# Redesigning a nanobody against a HicB family antitoxin

The target is a type II toxin-antitoxin system HicB family antitoxin from Piscirickettsia salmonis: MLRYKGYAAVVNFDDHDKILHGEILNIRDMVTFECEDLQGIELAFHNAVDDYVAMCKEKGRTPNKPYSGTTNLRLGTVLHEMCALAAAENDQSLNDWIIQQLNNSLHEHNNASKS

The starting binder is a nanobody (VHH) of 126 residues: QVQLQESGGGLVQAGGSLRLSCAASGSTFSSYIFGWYRQAPGKEREFVAGISSGGRTYYADSVKGRFTISRDNAKNTVYLQMNSLKPEDTAVYYCAVNPRYSGGVFSNFEGFYPYWGQGTQVTVSS

Residues are numbered sequentially along each chain, without an antibody numbering scheme. None of these nanobodies has been made or assayed, so every structure and binding effect is a prediction.

The site combines strand, loop and helical surfaces. The nanobody's CDR2 loop uses Ser52, Arg56 and Tyr58 to meet target Asp14, His21, Met30, Thr32 and Glu34. Its CDR3 loop pairs backbone to backbone with target Met30, Thr32 and Glu34, and lays Val105, Phe109 and Phe112 against a helical face that includes target Ala48, Tyr52 and Met55. Each variant is built on and compared with the working design, the best so far.

## Histidine in place of Arg56, isoleucine in place of Asn108

Together these changes are predicted to be severely damaging. Binder Arg56 forms a salt bridge with target Asp14 and rests against His21 and Glu34, while binder Asn108 hydrogen-bonds to the backbone of target Met30. Histidine is shorter than arginine and mostly uncharged, and isoleucine's side chain cannot hydrogen-bond. The variant has no reliable bound model, and either change could be responsible. Neither is kept.

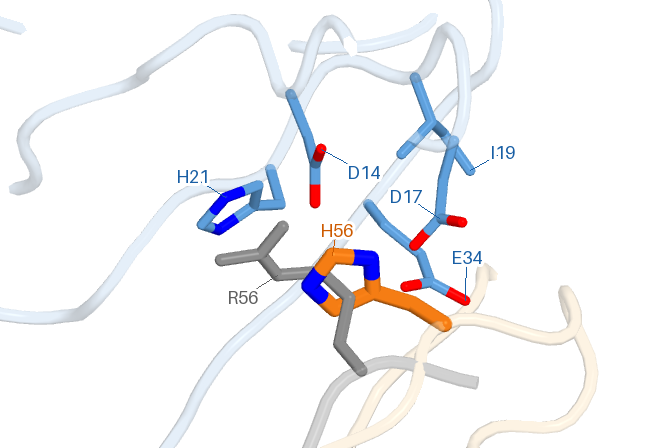
Histidine (orange) replaces binder Arg56 (gray) near target Asp14, His21 and Glu34 (blue). The close-ups each come from a single predicted structure, whose polar contacts are dashed; a bond that most other predictions lack is treated as absent in the text.

## Asparagine in place of Arg56, tryptophan in place of Phe109

This variant is predicted to bind more weakly. Binder Asn56 hydrogen-bonds to target Glu34, but the salt bridge to Asp14 is gone. Binder Trp109 retains phenylalanine's contacts with target Tyr52, Met55, Cys56, Lys59 and Arg61 and adds Asp29. Elsewhere, binder Gly104 loses its backbone bond to target Glu34, and binder Ser107 leaves target Val31. The missing charge pair is a plausible cause, though the bulkier ring may contribute. The starting design stays.

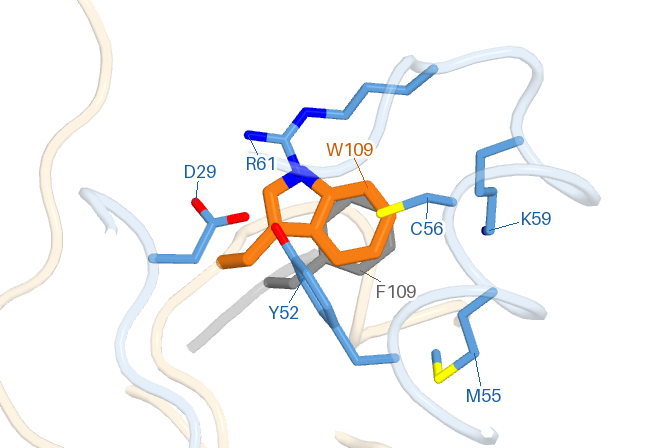
Tryptophan replaces binder Phe109 among target Asp29, Tyr52, Met55, Cys56, Lys59 and Arg61.

## Proline in place of Val105, tyrosine in place of Phe109

Predicted affinity rises with this pair, and both changes enter the working design. Binder Pro105 sits against target Ala48, as valine does. Binder Tyr109 touches target Met55, Cys56 and Arg61 but no longer Tyr52 or Lys59, and the backbone bond from binder Gly104 to target Glu34 disappears. These contacts do not explain the gain. Proline may stiffen CDR3, and tyrosine's hydroxyl may suit the polar rim of the patch, but neither can be credited alone.

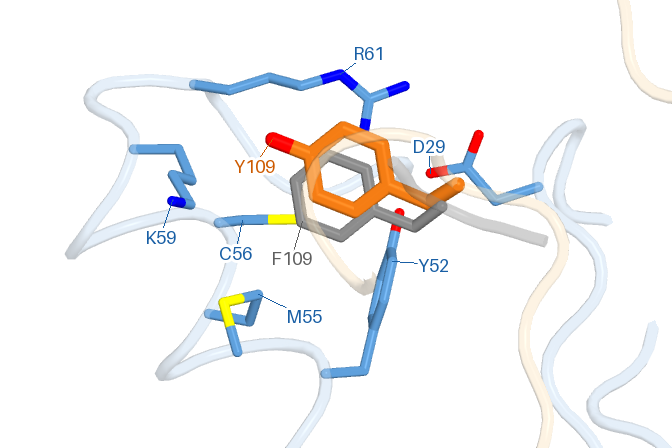
Tyrosine replaces binder Phe109 beside target Tyr52, Met55, Cys56, Lys59 and Arg61.

## Serine in place of Gly111

Serine here is expected to hurt badly and is not kept. Binder Gly111, in CDR3, only grazes target Met55 and Lys59, yet the variant cannot be placed convincingly on the target. Glycine fits tight spaces and allows backbone angles that other residues resist, and the loop may depend on either property.

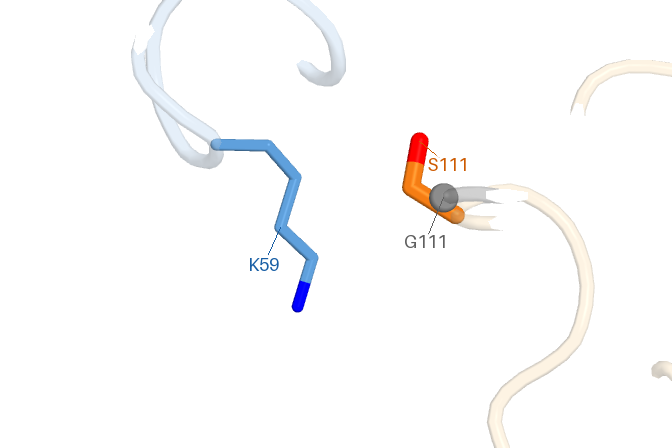
Serine replaces binder Gly111 near target Lys59.

## Arginine in place of Gly111

With arginine, predicted affinity falls steeply, so glycine stays. Its light touch on target Met55 and Lys59 gives way to an uncertain binding arrangement. Repulsion from target Lys59 is possible, but small, neutral serine also fares badly, which points more toward crowding or loop geometry.

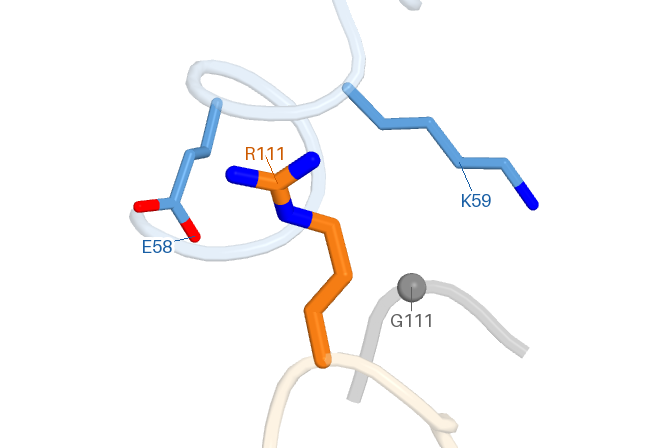
Arginine replaces binder Gly111 near target Glu58 and Lys59.

## Lysine in place of Tyr58

Lysine is predicted to weaken binding greatly and is dropped. Binder Tyr58, in CDR2, lies across target Met30 and Thr32 and hydrogen-bonds to Thr32. A flexible, charged chain is a poor substitute for that flat ring, which may be why no dependable complex emerges.

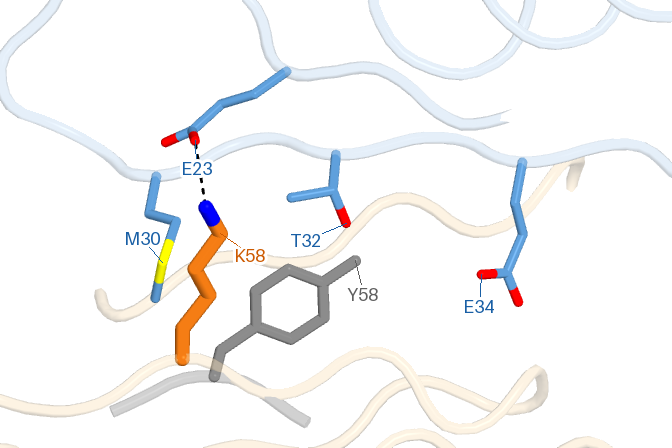
Lysine replaces binder Tyr58 near target Glu23, Met30, Thr32 and Glu34.

## Alanine in place of Pro105

Alanine is predicted to be tolerated, with binding about unchanged. It gives up proline's contact with target Ala48 and only brushes Thr32 and Phe33, while the backbone of binder Phe106 gains a hydrogen bond to target Thr32. These shifts may offset each other, and proline's rigidity appears dispensable. The working design retains Pro105.

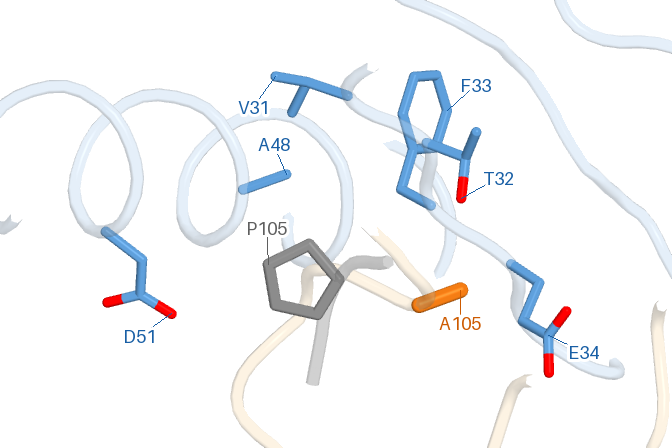
Alanine replaces binder Pro105 among target Thr32, Phe33, Ala48 and Asp51.

## Glutamate in place of Arg56

The glutamate variant is predicted to bind far more weakly and is set aside. It has no trustworthy bound structure, but it would exchange arginine's salt bridge to target Asp14 for a negative charge near both Asp14 and Glu34. This single change suggests that the acidic patch favors a long, positive side chain, consistent with both paired changes that remove binder Arg56.

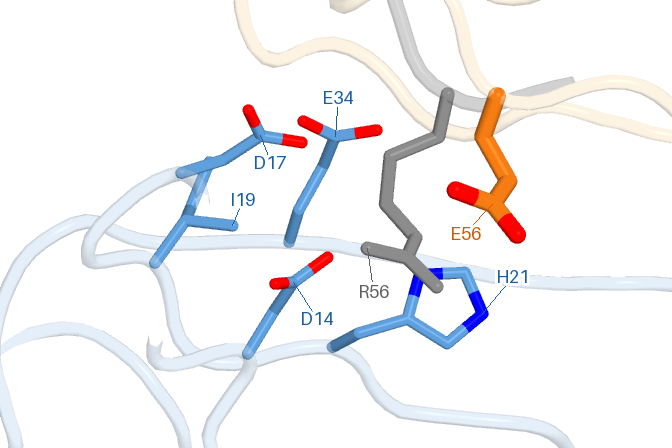
Glutamate replaces binder Arg56 near target Asp14, Asp17, His21 and Glu34.

## Phenylalanine in place of Tyr58

Predicted affinity falls with phenylalanine, so tyrosine remains. The ring still covers target Met30 and Thr32, but without the hydroxyl it cannot hydrogen-bond to Thr32. A new bond from the backbone of binder Phe106 to that threonine does not make up the difference. The loss is milder than with lysine, suggesting that both ring and hydroxyl contribute.

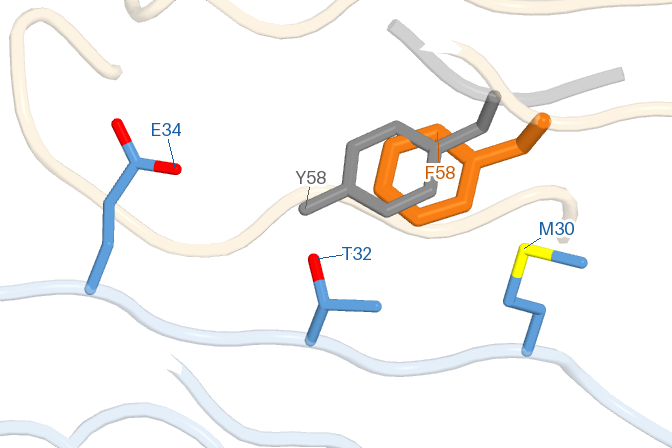
Phenylalanine replaces binder Tyr58 beside target Met30, Thr32 and Glu34.

## Methionine in place of Gly111

Methionine is predicted to be highly damaging and is discarded. Glycine fits beside target Met55 and Lys59, whereas this variant yields no credible complex. Polar, charged and hydrophobic replacements now share an outcome, so the likely problem is having a side chain here at all.

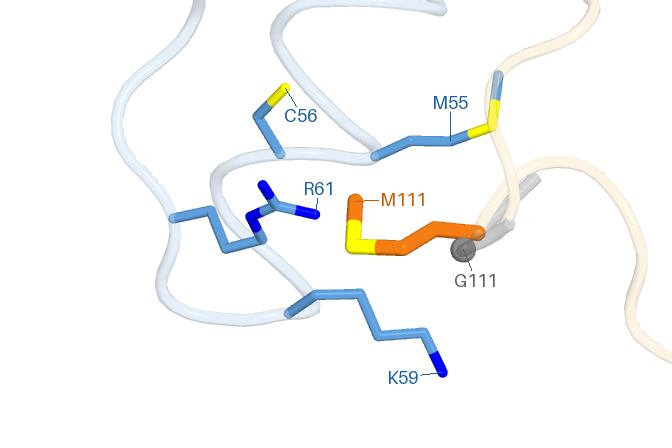
Methionine replaces binder Gly111 near target Met55, Cys56, Lys59 and Arg61.

## Glutamine in place of Gly54

Glutamine leaves predicted affinity essentially level. The backbone of binder Gly54, in CDR2, hydrogen-bonds to target Glu34, while glutamine instead leans against Ile19 and Glu34. This looks like an even trade at a glycine with room for a side chain. The change is not carried forward.

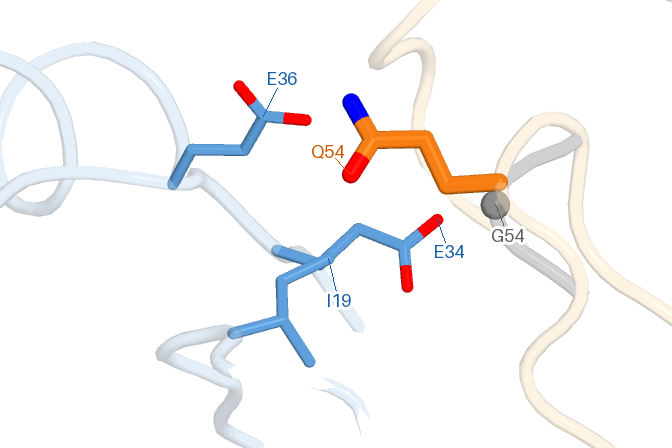
Glutamine replaces binder Gly54 near target Ile19, Glu34 and Glu36.

## Tryptophan in place of Tyr58

Tryptophan is expected to hurt severely, and the working design keeps tyrosine. The variant cannot be reliably positioned, so the cause is uncertain. The larger ring may not fit over target Met30 and Thr32, and it lacks the hydroxyl that bonds to Thr32. Aromatic character alone seems insufficient.

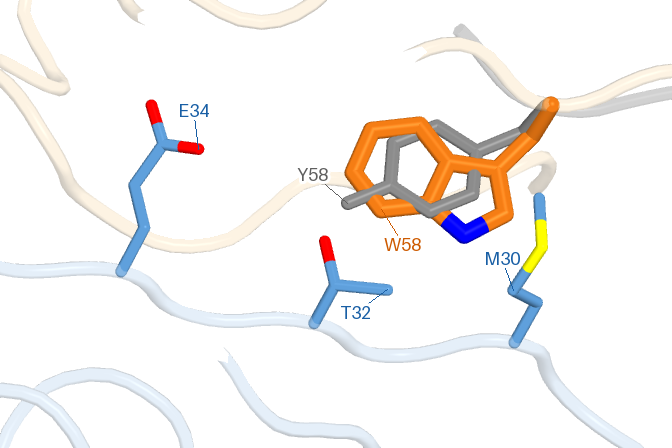
Tryptophan replaces binder Tyr58 beside target Met30, Thr32 and Glu34.

## Lysine in place of Tyr109

Lysine brings a large fall in predicted affinity and is not adopted. Binder Tyr109 rests on target Met55, Cys56 and Arg61, whereas the variant has no well-defined binding mode. Lysine probably covers the sulfur-containing side chains poorly, and it would bring positive charge close to target Arg61.

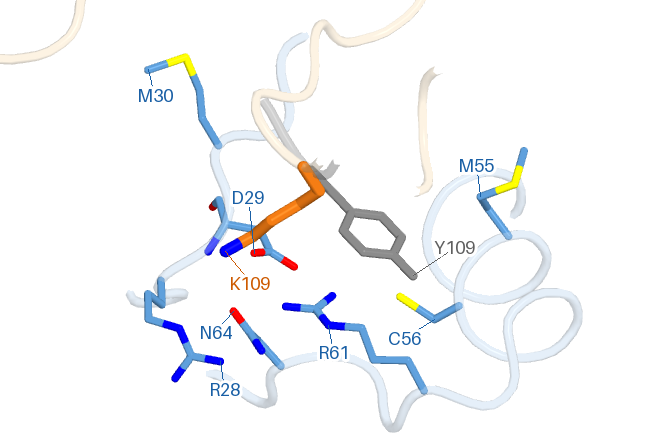
Lysine replaces binder Tyr109, with the variant overlaid on the working design's pose near target Asp29, Met55, Cys56 and Arg61.

## Tryptophan in place of Phe112

Tryptophan at this position is predicted to strengthen binding and joins the working design. Binder Phe112 only skims target Met55 in the preceding design, while Trp112 lies against Asp51, Tyr52 and Met55. The larger ring appears to span a gap between CDR3 and the helix, burying surface that phenylalanine leaves uncovered.

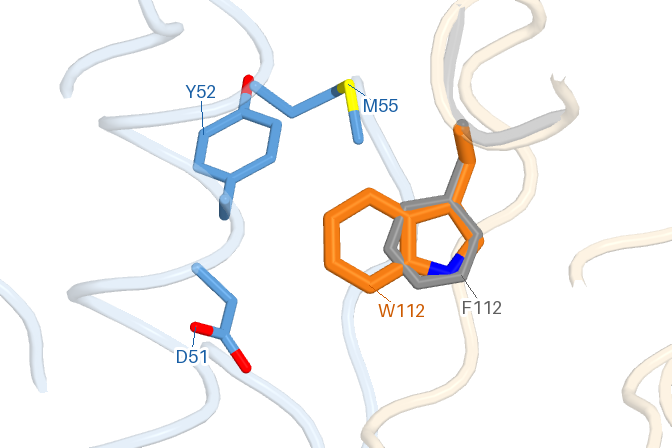
Tryptophan replaces binder Phe112 beside target Asp51, Tyr52 and Met55.

## Threonine in place of Tyr109

The threonine variant is predicted to bind more weakly, so tyrosine stays. In the current working design, binder Tyr109 contacts target Cys56, Lys59 and Arg61, while threonine touches Asp29 and Met55 instead. Its short side chain apparently cannot reach as far across the patch. Together with the lysine result, this suggests a preference for an aromatic ring.

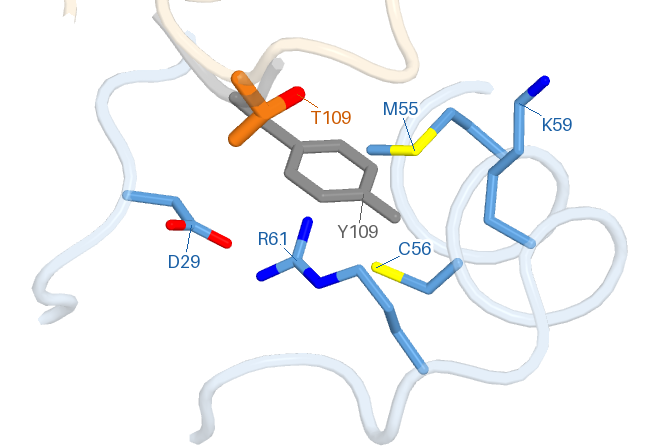
Threonine replaces binder Tyr109 among target Asp29, Met55, Cys56, Lys59 and Arg61.

## Aspartate in place of Pro114

Aspartate is predicted to be advantageous and is carried forward. Binder Pro114 has no lasting contact with the target, whereas Asp114 forms a salt bridge with target Lys59. Binder Arg100 also now meets target Met55 and pairs with Glu58, although it comes near the like charge of Lys59. Binder Pro105 loses a contact with target Asp51. The gain plausibly comes from the new charge network, with aspartate easing the repulsion between the positive residues. Removing proline may also let CDR3 adjust.

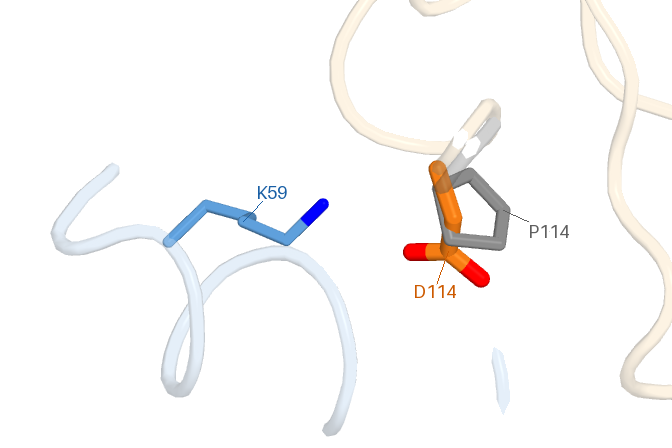
Aspartate replaces binder Pro114 near target Lys59.

## Leucine in place of Phe106

Leucine is predicted to weaken binding and is not kept. It preserves the backbone pairing with target Thr32 and adds a hydrogen bond there, but loses phenylalanine's contact with target Met30. Binder Phe47 now touches that methionine, while binder Tyr58 loses its hydrogen bond to target Thr32. The phenylalanine ring may therefore both cover the methionine and help position the tyrosine.

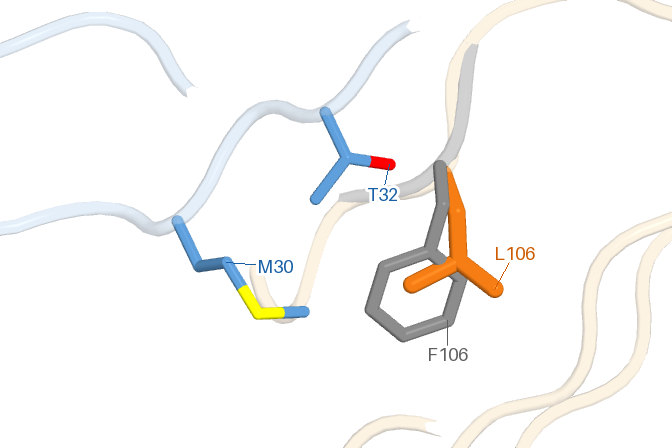
Leucine replaces binder Phe106 beside target Met30 and Thr32.

## The final design

The best design overall carries proline in place of Val105, tyrosine in place of Phe109, tryptophan in place of Phe112 and aspartate in place of Pro114, all in CDR3. It is predicted to bind far more tightly than the starting nanobody, and its interface is modelled with confidence.

Its sequence is: QVQLQESGGGLVQAGGSLRLSCAASGSTFSSYIFGWYRQAPGKEREFVAGISSGGRTYYADSVKGRFTISRDNAKNTVYLQMNSLKPEDTAVYYCAVNPRYSGGPFSNYEGWYDYWGQGTQVTVSS

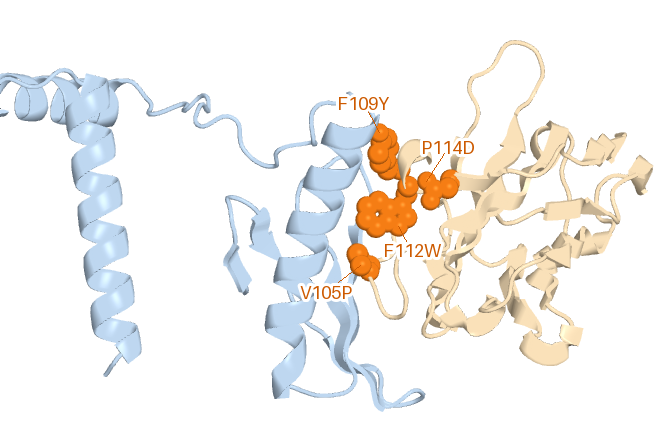
The final complex shows the target in pale blue and the binder in pale orange, with side chains that differ from the start as orange spheres.

## What this target wants from a binder

Around target Met30 and Thr32, the predictions favor hydrogen bonds from binder residues 106 to 108, supported by well-fitted rings. Phenylalanine is preferred to leucine at binder position 106. Position 58 favors tyrosine specifically: removing the hydroxyl lowers predicted affinity, and lysine or tryptophan lowers it much further. Opposite target Asp14 and Glu34, the models favor keeping binder Arg56 and avoiding a negative charge.

On the helical face, the predictions favor broad aromatic coverage with complementary charges at the edge. That means tryptophan at binder position 112 and a ring such as tyrosine at 109, where lysine and threonine are best avoided. Binder Asp114 pairs with target Lys59, and binder Arg100 with target Glu58.

There is some latitude at binder position 54, which accepts glutamine, and at 105, which accepts alanine. Binder Gly111 is best left alone: although it meets the target only through its backbone, every replacement tried is predicted to be severely damaging.